# Reshaping a nanobody against an ABM domain protein

The target is an ABM domain-containing protein from Porticoccaceae, possibly a single domain of it.

Target sequence: MIIRLFKAKIHPGKLNSWEEKVEKFSIPWLKEQEGLLEYYPGKPLSDQSRVYSMLSLWESIEVLKKAVGEDWEQVVLLEDEASLVEEASVEHFEFFGAPPAWLDSEA

Starting nanobody: DVQLVESGGGLVQPGGSLRLSCAASGDTSGINVMGWYRQAPGKQRELVATIFSKGITYYADSVKGRFTISRDNAKNTVYLQMNSLRPEDTAVYYCNAGDYRGFRFLADYWGQGTLVTVSS

Backbone model:
């Protein structure tokens, strides 16, 4: 299982636009991906941070590549995203603990 | 490239119904979301409805319960069934299709628009 941690710092005055994009487009897209196990969208605890996150759990690197493409380890900001996103990063980790009990019940 | 062809616009009386169609052609292999936007004179273009490839939908509050989006994946066609039409639904309706991944469109495409006029 692969953990994907996406983070984006959003330009001042664009936070509501980002939240709307995540709710209307990013979450529906995630729900359609085969091999996605869980997702946890995060918003900043502090108004000063402006950093949003998406923590997701995937069955394998193969299914993650099918979802986000061959450039899965990189963040690419297009011109349209640059109007909302000041900076972004993505990191990946191998899951090495026991799965939570509720993952075993989702089959 | 992808080409979008809209049809089904026209003049209809208040309370009437209309069905818009949008056919996608070309290299559609990456298209995973299709939808409809509209623009009334002097107003900004607004989202009306979207549908993702496995059927997850989203509707603007102003049309929820009156409009229904559907998709025929075999034909690469999206439909907008518009019921209980009102004069405020008068606008040019634009088809949109895209390759949306994570938090971005890798590509999106727009039709030329079809005019819907709701008037007595």

The site spans a helical stretch from the target's Trp18 to Glu32, along with Phe6 on a strand and a region running from Val68 to Glu81. The nanobody, our binder, meets it with its CDR2 and CDR3 loops. Numbering is sequential along each chain and follows no antibody scheme.

All structures and binding outcomes here are computed, not measured. Each step alters the working design, meaning the best so far. Changed residues are always the binder's, and the residues they touch are the target's.

## 1. Positions 103 and 105

We change phenylalanine 103 to histidine and phenylalanine 105 to tyrosine, both in CDR3. Phe103 nestles among the target's Phe6, Trp18, Val22, Ser26 and Met54, while Phe105 rests on Phe25. How does this look for binding?

Poor: predicted binding deteriorates sharply, and no reliable pose emerges. A polar histidine may suit that largely hydrophobic pocket badly, though the tyrosine could contribute.

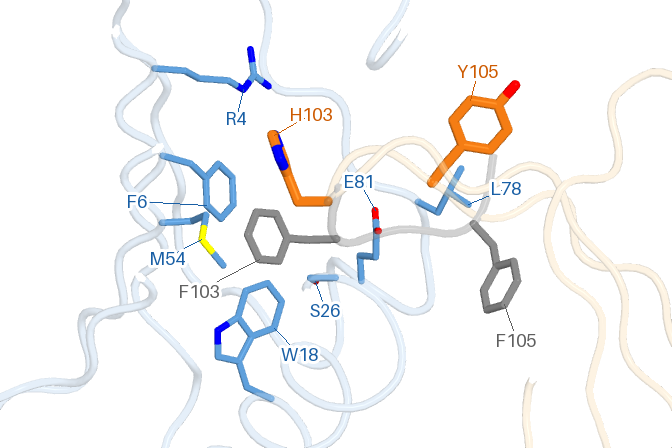
Phenylalanine 103 to histidine and phenylalanine 105 to tyrosine, with old side chains gray, new ones orange and target residues, including Phe6, Trp18 and Met54, blue. Throughout, dashed lines are the polar contacts of just the one model drawn; only those that persist from model to model count as bonds in the text.

## 2. Positions 100 and 104

Next come tyrosine 100 to threonine and arginine 104 to phenylalanine. Tyr100 lies against the target's Lys21, Phe25, Ser26 and Trp29, hydrogen-bonding to Ser26. Arg104 touches Glu81 and bonds to the backbone of Val76. Is this predicted to improve on the working design?

No, it is a long step backward, with no dependable pose. Losing either the broad ring at 100 or the polar group at 104 could explain it.

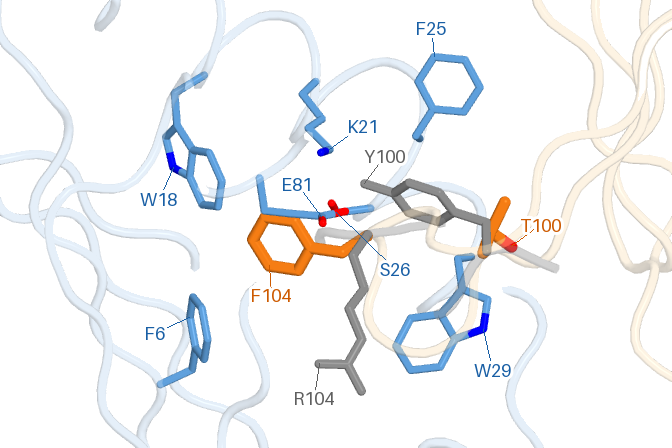
Tyrosine 100 to threonine and arginine 104 to phenylalanine, laid onto the earlier pose near the target's Phe25, Trp29 and Glu81.

## 3. Positions 52 and 104

Now take phenylalanine 52 to tryptophan, in CDR2, and arginine 104 to histidine. Phe52 covers the target's Phe25, Pro28, Trp29 and Glu32, and Arg104 lies by Val76 and Glu81. Does this sacrifice binding strength?

No, predicted strength improves, and both changes are carried forward. Trp52 covers the same residues with a larger ring. His104 gives up the bond to Val76 but reaches Leu78 and hydrogen-bonds to Glu81. Either fuller packing or the new bond may account for the gain.

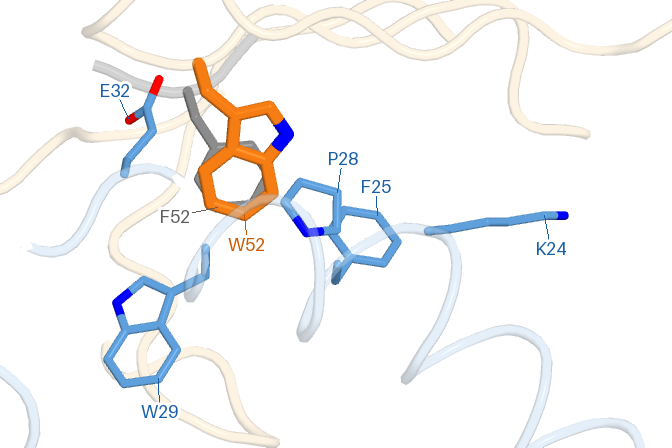
Phenylalanine 52 to tryptophan beside the target's Phe25, Pro28, Trp29 and Glu32.

## 4. Positions 50 and 103

Consider threonine 50 to tryptophan with phenylalanine 103 to tyrosine. Thr50, in CDR2, only grazes the target's Phe25, and Phe103 occupies the pocket by Phe6 and Trp18. What should we expect?

Predicted binding deteriorates badly, and the pose is uncertain. Burying a hydroxyl among hydrophobic groups may be costly, and tryptophan may crowd position 50.

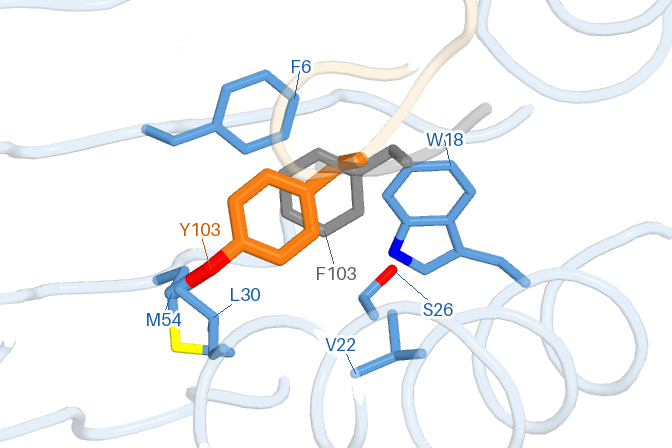
Phenylalanine 103 to tyrosine among the target's Phe6, Trp18, Val22 and Met54.

## 5. Positions 103 and 104

Here we change phenylalanine 103 to serine, in the pocket, and histidine 104 to tryptophan, where it touches the target's Val76, Leu78 and Glu81. Is the variant predicted to be an improvement?

No, it falls far behind. Ser103 still meets Phe6 and Trp18 but loses Val22, Ser26 and Met54. Trp104 reaches Phe6, Val75 and Leu77, yet drops the bond to Glu81. The binder's Asp108 also nears the target's like-charged Asp80. The new packing apparently cannot offset these costs.

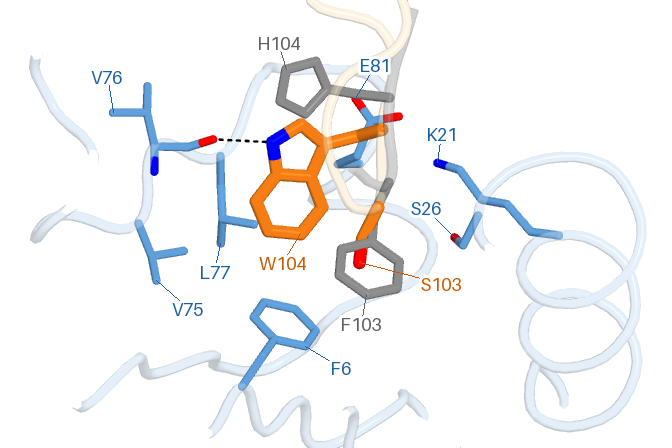
Phenylalanine 103 to serine and histidine 104 to tryptophan near the target's Phe6, Val75, Leu77 and Glu81.

## 6. Positions 54 and 100

We try lysine 54 to arginine and tyrosine 100 to leucine. Lys54, in CDR2, touches and hydrogen-bonds to the target's Glu32, while Tyr100 spans Phe25, Ser26 and Trp29. Is binding strength given up?

Yes, the predicted loss is large, and no pose can be trusted. Arginine preserves the charge, so suspicion falls more on leucine, which lacks a flat aromatic face.

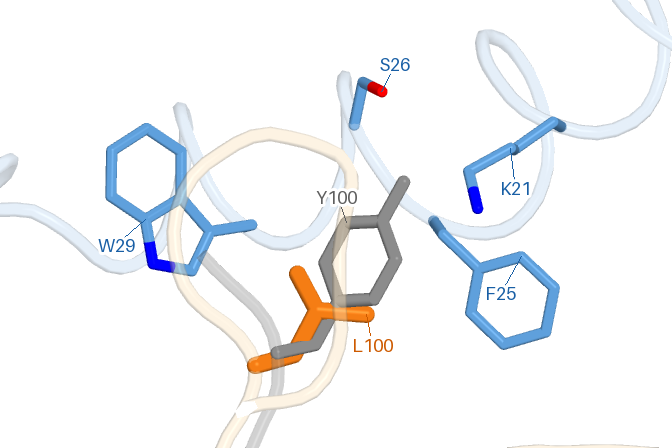
Tyrosine 100 to leucine near the target's Phe25, Ser26 and Trp29.

## 7. Positions 54 and 100

Repeat lysine 54 to arginine, beside the target's Glu32, now with tyrosine 100 to asparagine, beside Phe25, Ser26 and Trp29. How does this pairing look?

Poor: predicted binding drops steeply, again without a settled pose. Polarity seems no substitute for the ring, although Arg54 appears in both variants and cannot be cleared.

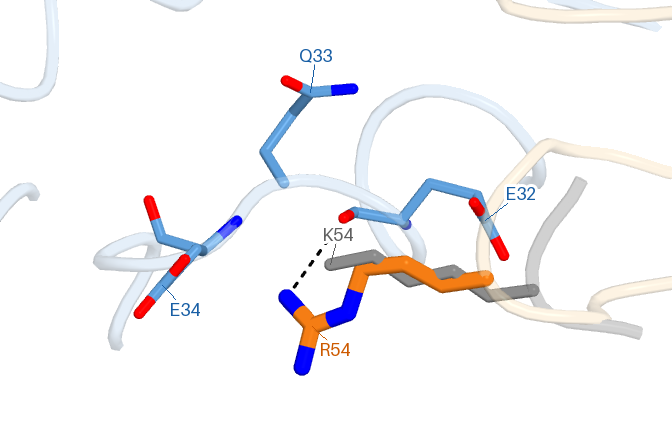
Lysine 54 to arginine beside the target's Glu32, Gln33 and Glu34.

## 8. Positions 56 and 103

Now come isoleucine 56 to valine and phenylalanine 103 to glutamate. Ile56, in CDR2, leans on the target's Pro28, Lys31 and Glu32, and Phe103 sits in its pocket. Do we predict an advance on the working design?

No, a major setback. Val56 loses Lys31. Glu103 forms a salt bridge with the target's Arg4 but retains only Phe6 from its former packing, and the binder's Gly102 loses its backbone bond to Ser26. The salt bridge probably cannot repay the cost of putting a charge in a greasy pocket.

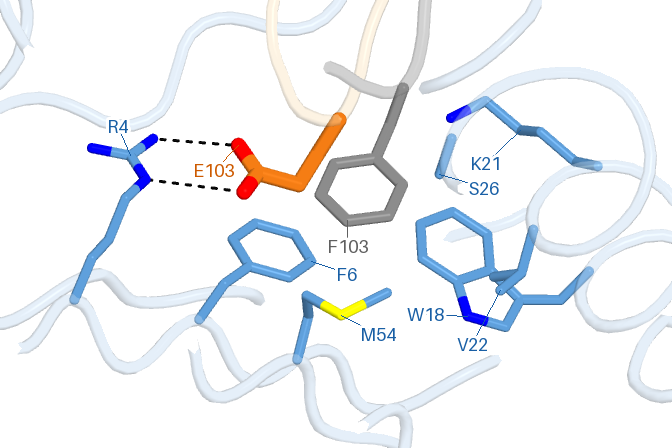
Phenylalanine 103 to glutamate near the target's Arg4, Phe6, Trp18 and Met54.

## 9. Positions 99 and 100

Take aspartate 99 to glutamate and tyrosine 100 to phenylalanine. Asp99 has no steady partner on the target, while Tyr100 lies on Phe25 and Trp29 and bonds to Ser26. Does this cost binding strength?

No, predicted strength rises, and both changes join the working design. Phe100 loses the Ser26 bond but keeps the packing and its backbone bond to Trp29. The binder's Arg101 gains contact with Ala67 and Val68. The ring thus seems to matter more than the hydroxyl. Glu99 also lacks a steady partner, though it could act indirectly.

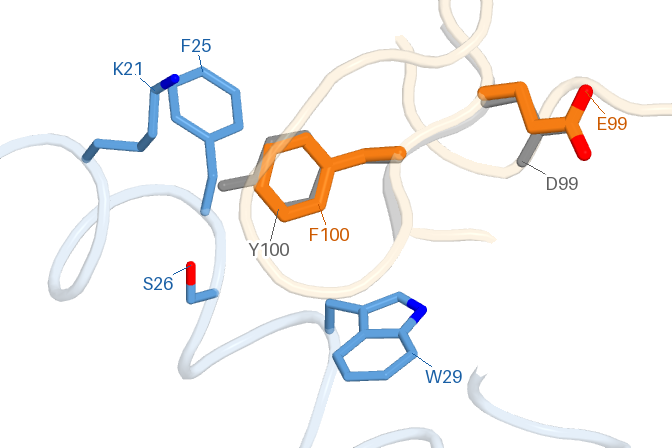
Aspartate 99 to glutamate and tyrosine 100 to phenylalanine, with the target's Phe25, Ser26 and Trp29.

## 10. Positions 50 and 103

We change threonine 50 to alanine, where it skims the target's Phe25, and phenylalanine 103 to glutamine, in the pocket. What is the outlook for binding?

Unfavorable: predicted binding weakens. Ala50 makes no lasting contact. Gln103 keeps Phe6 and Trp18 and hydrogen-bonds to Glu81 and the Val76 backbone, but loses Val22, Ser26 and Met54. Added hydrogen bonds appear not to replace hydrophobic packing here.

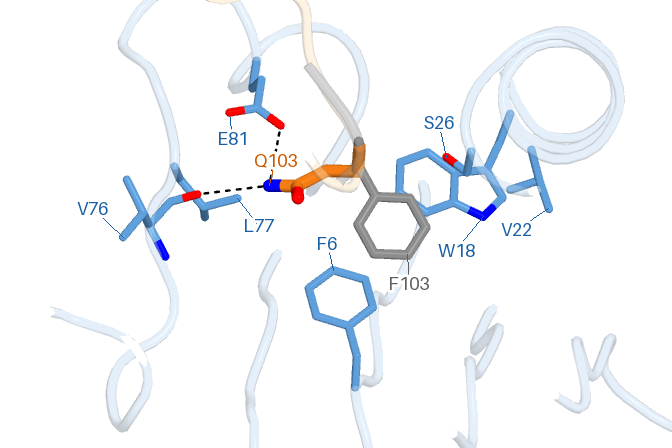
Phenylalanine 103 to glutamine near the target's Phe6, Trp18, Val76 and Glu81.

## 11. Positions 50 and 52

Next are threonine 50 to asparagine and tryptophan 52 to tyrosine. Thr50 brushes the target's Phe25, and Trp52 covers Phe25, Pro28, Trp29 and Glu32. Is this predicted to beat the working design?

No, it is a step backward. Asn50 bonds to the backbone of Lys24, and Tyr52 trades its packing on Phe25 for a bond to that residue's backbone. The binder's Arg101 also leaves Ala67 and Val68. Again, the lost packing plausibly outweighs the new bonds.

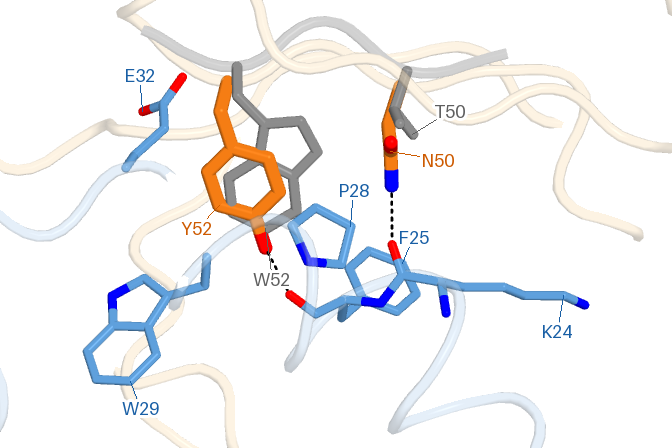
Threonine 50 to asparagine and tryptophan 52 to tyrosine beside the target's Lys24, Phe25 and Trp29.

## 12. Positions 32 and 56

Consider asparagine 32 to arginine, in CDR1, with isoleucine 56 to tryptophan. The binder's Asn32 just reaches the target's Trp29 and Glu32, while Ile56 rests on Pro28, Lys31 and Glu32. Is strength sacrificed?

Yes, heavily in the prediction, and no convincing pose remains. Both replacements are much larger, and either may crowd the helix.

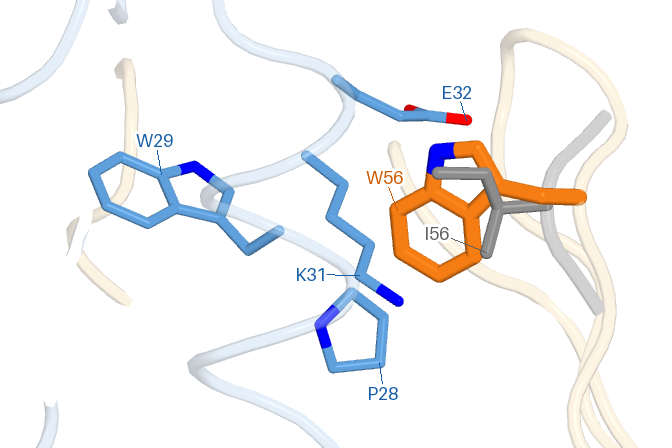
Isoleucine 56 to tryptophan, laid onto the earlier pose near the target's Pro28, Lys31 and Glu32.

## 13. Positions 56 and 104

Now we change isoleucine 56 to threonine, against the target's Pro28, Lys31 and Glu32, and histidine 104 to proline, where it touches Leu78 and bonds to Glu81. How does binding fare?

The prediction is far worse. Thr56 loses Lys31 but hydrogen-bonds to Glu32. Pro104 touches only Val76, and the binder's Gly102 and Phe103 lose their backbone bonds to Ser26 and Lys21. Proline restricts the backbone and may distort CDR3.

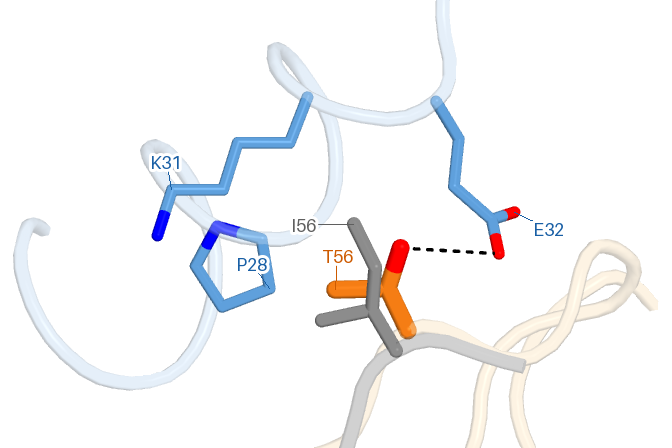
Isoleucine 56 to threonine beside the target's Pro28, Lys31 and Glu32.

## 14. Positions 102 and 103

Take glycine 102 to lysine and phenylalanine 103 to asparagine. The Gly102 backbone bonds to the target's Ser26, right beside Phe103 in the pocket. Should we predict an improvement?

No, a decline. Lys102 loses that bond and reaches Val68, which the binder's Arg101 no longer touches. Asn103 bonds to Ser26 but gives up the pocket packing. That loss is a likely cause, and the loop may also need glycine's flexibility.

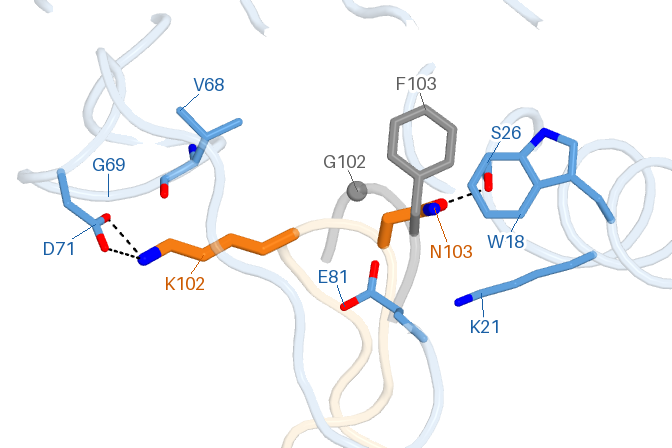
Glycine 102 to lysine and phenylalanine 103 to asparagine near the target's Trp18, Ser26 and Val68.

## 15. Positions 56 and 105

We pair isoleucine 56 to threonine with phenylalanine 105 to aspartate. Ile56 contacts the target's Pro28, Lys31 and Glu32, and Phe105 lies on Phe25. Does binding strength suffer?

No, it is predicted to improve, and both changes are kept. Thr56 preserves the packing and adds hydrogen bonds to Glu32. Asp105 leaves Phe25 for a salt bridge with Lys21. The binder's Phe103 exchanges Val22 and Ser26 for Val75, Leu77 and Glu81.

Both new side chains find complementary partners, so either may help. Since Thr56 is tolerated here, proline becomes the likelier culprit in step 13.

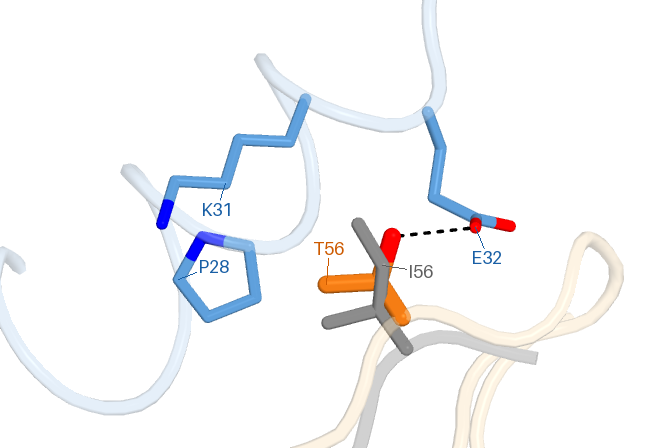
Isoleucine 56 to threonine with the target's Pro28, Lys31 and Glu32.

## 16. Positions 50 and 58

Here are threonine 50 to isoleucine and tyrosine 58 to lysine, both in CDR2. Thr50 now has no steady target contact, and Tyr58 lies along the target's Lys24. How do these look?

Poor: predicted binding deteriorates greatly. Ile50 reaches Phe25, while Lys58 leaves Lys24 for Pro28. Placing a positive charge near the target's lysine may be unfavorable, but the contacts alone do not explain so large a fall.

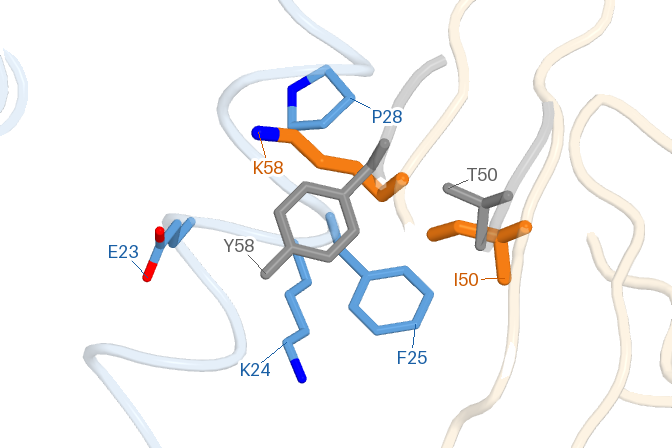
Threonine 50 to isoleucine and tyrosine 58 to lysine near the target's Lys24, Phe25 and Pro28.

## 17. Positions 53 and 100

We change serine 53 to leucine and phenylalanine 100 to leucine. The Ser53 backbone bonds to the target's Glu32, and Phe100 spans Phe25, Ser26 and Trp29. Is this variant predicted to do better?

No, it does worse. Both residues keep their backbone bonds, but Leu100 now packs only against Phe25. This again suggests a need for a ring at 100, though Leu53 may share the blame.

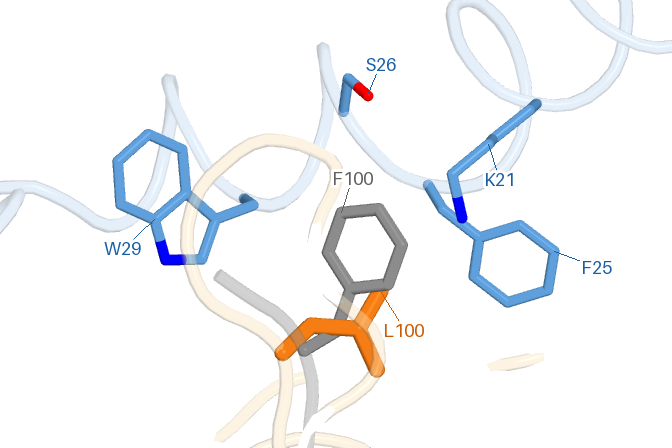
Phenylalanine 100 to leucine beside the target's Phe25, Ser26 and Trp29.

## What does this target want?

The best design comes from step 15 and carries Trp52, Thr56, Glu99, Phe100, His104 and Asp105. Its modelled interface is confident, and its predicted binding is far better than the starting nanobody's.

Final sequence: DVQLVESGGGLVQPGGSLRLSCAASGDTSGINVMGWYRQAPGKQRELVATIWSKGTTYYADSVKGRFTISRDNAKNTVYLQMNSLRPEDTAVYYCNAGEFRGFHDLADYWGQGTLVTVSS

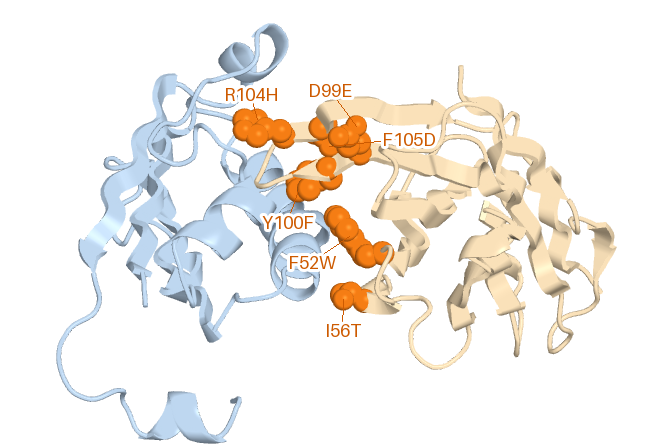
The final complex, with the target pale blue, the binder pale orange and side chains that differ from the start as orange spheres.

Because the changes come in pairs, each position's preference is an inference. The predictions favor an aromatic core on the binder: tryptophan at 52 and phenylalanine at 100 against the target's Phe25 and Trp29, and phenylalanine at 103 by Phe6 and Trp18. Every variant replacing Phe103 scores behind the working design.

Around that core, they favor polar groups with matching partners: Thr56 and the CDR2 backbone for the target's Glu32, His104 for Glu81, and Asp105 for Lys21. They also support keeping the binder's Thr50, Tyr58 and Gly102.

They weigh against polar or charged side chains at 103, losing the ring at 100, proline at 104, and added bulk at 50 or 56. Across these models, a new hydrogen bond seldom makes up for lost packing in the core.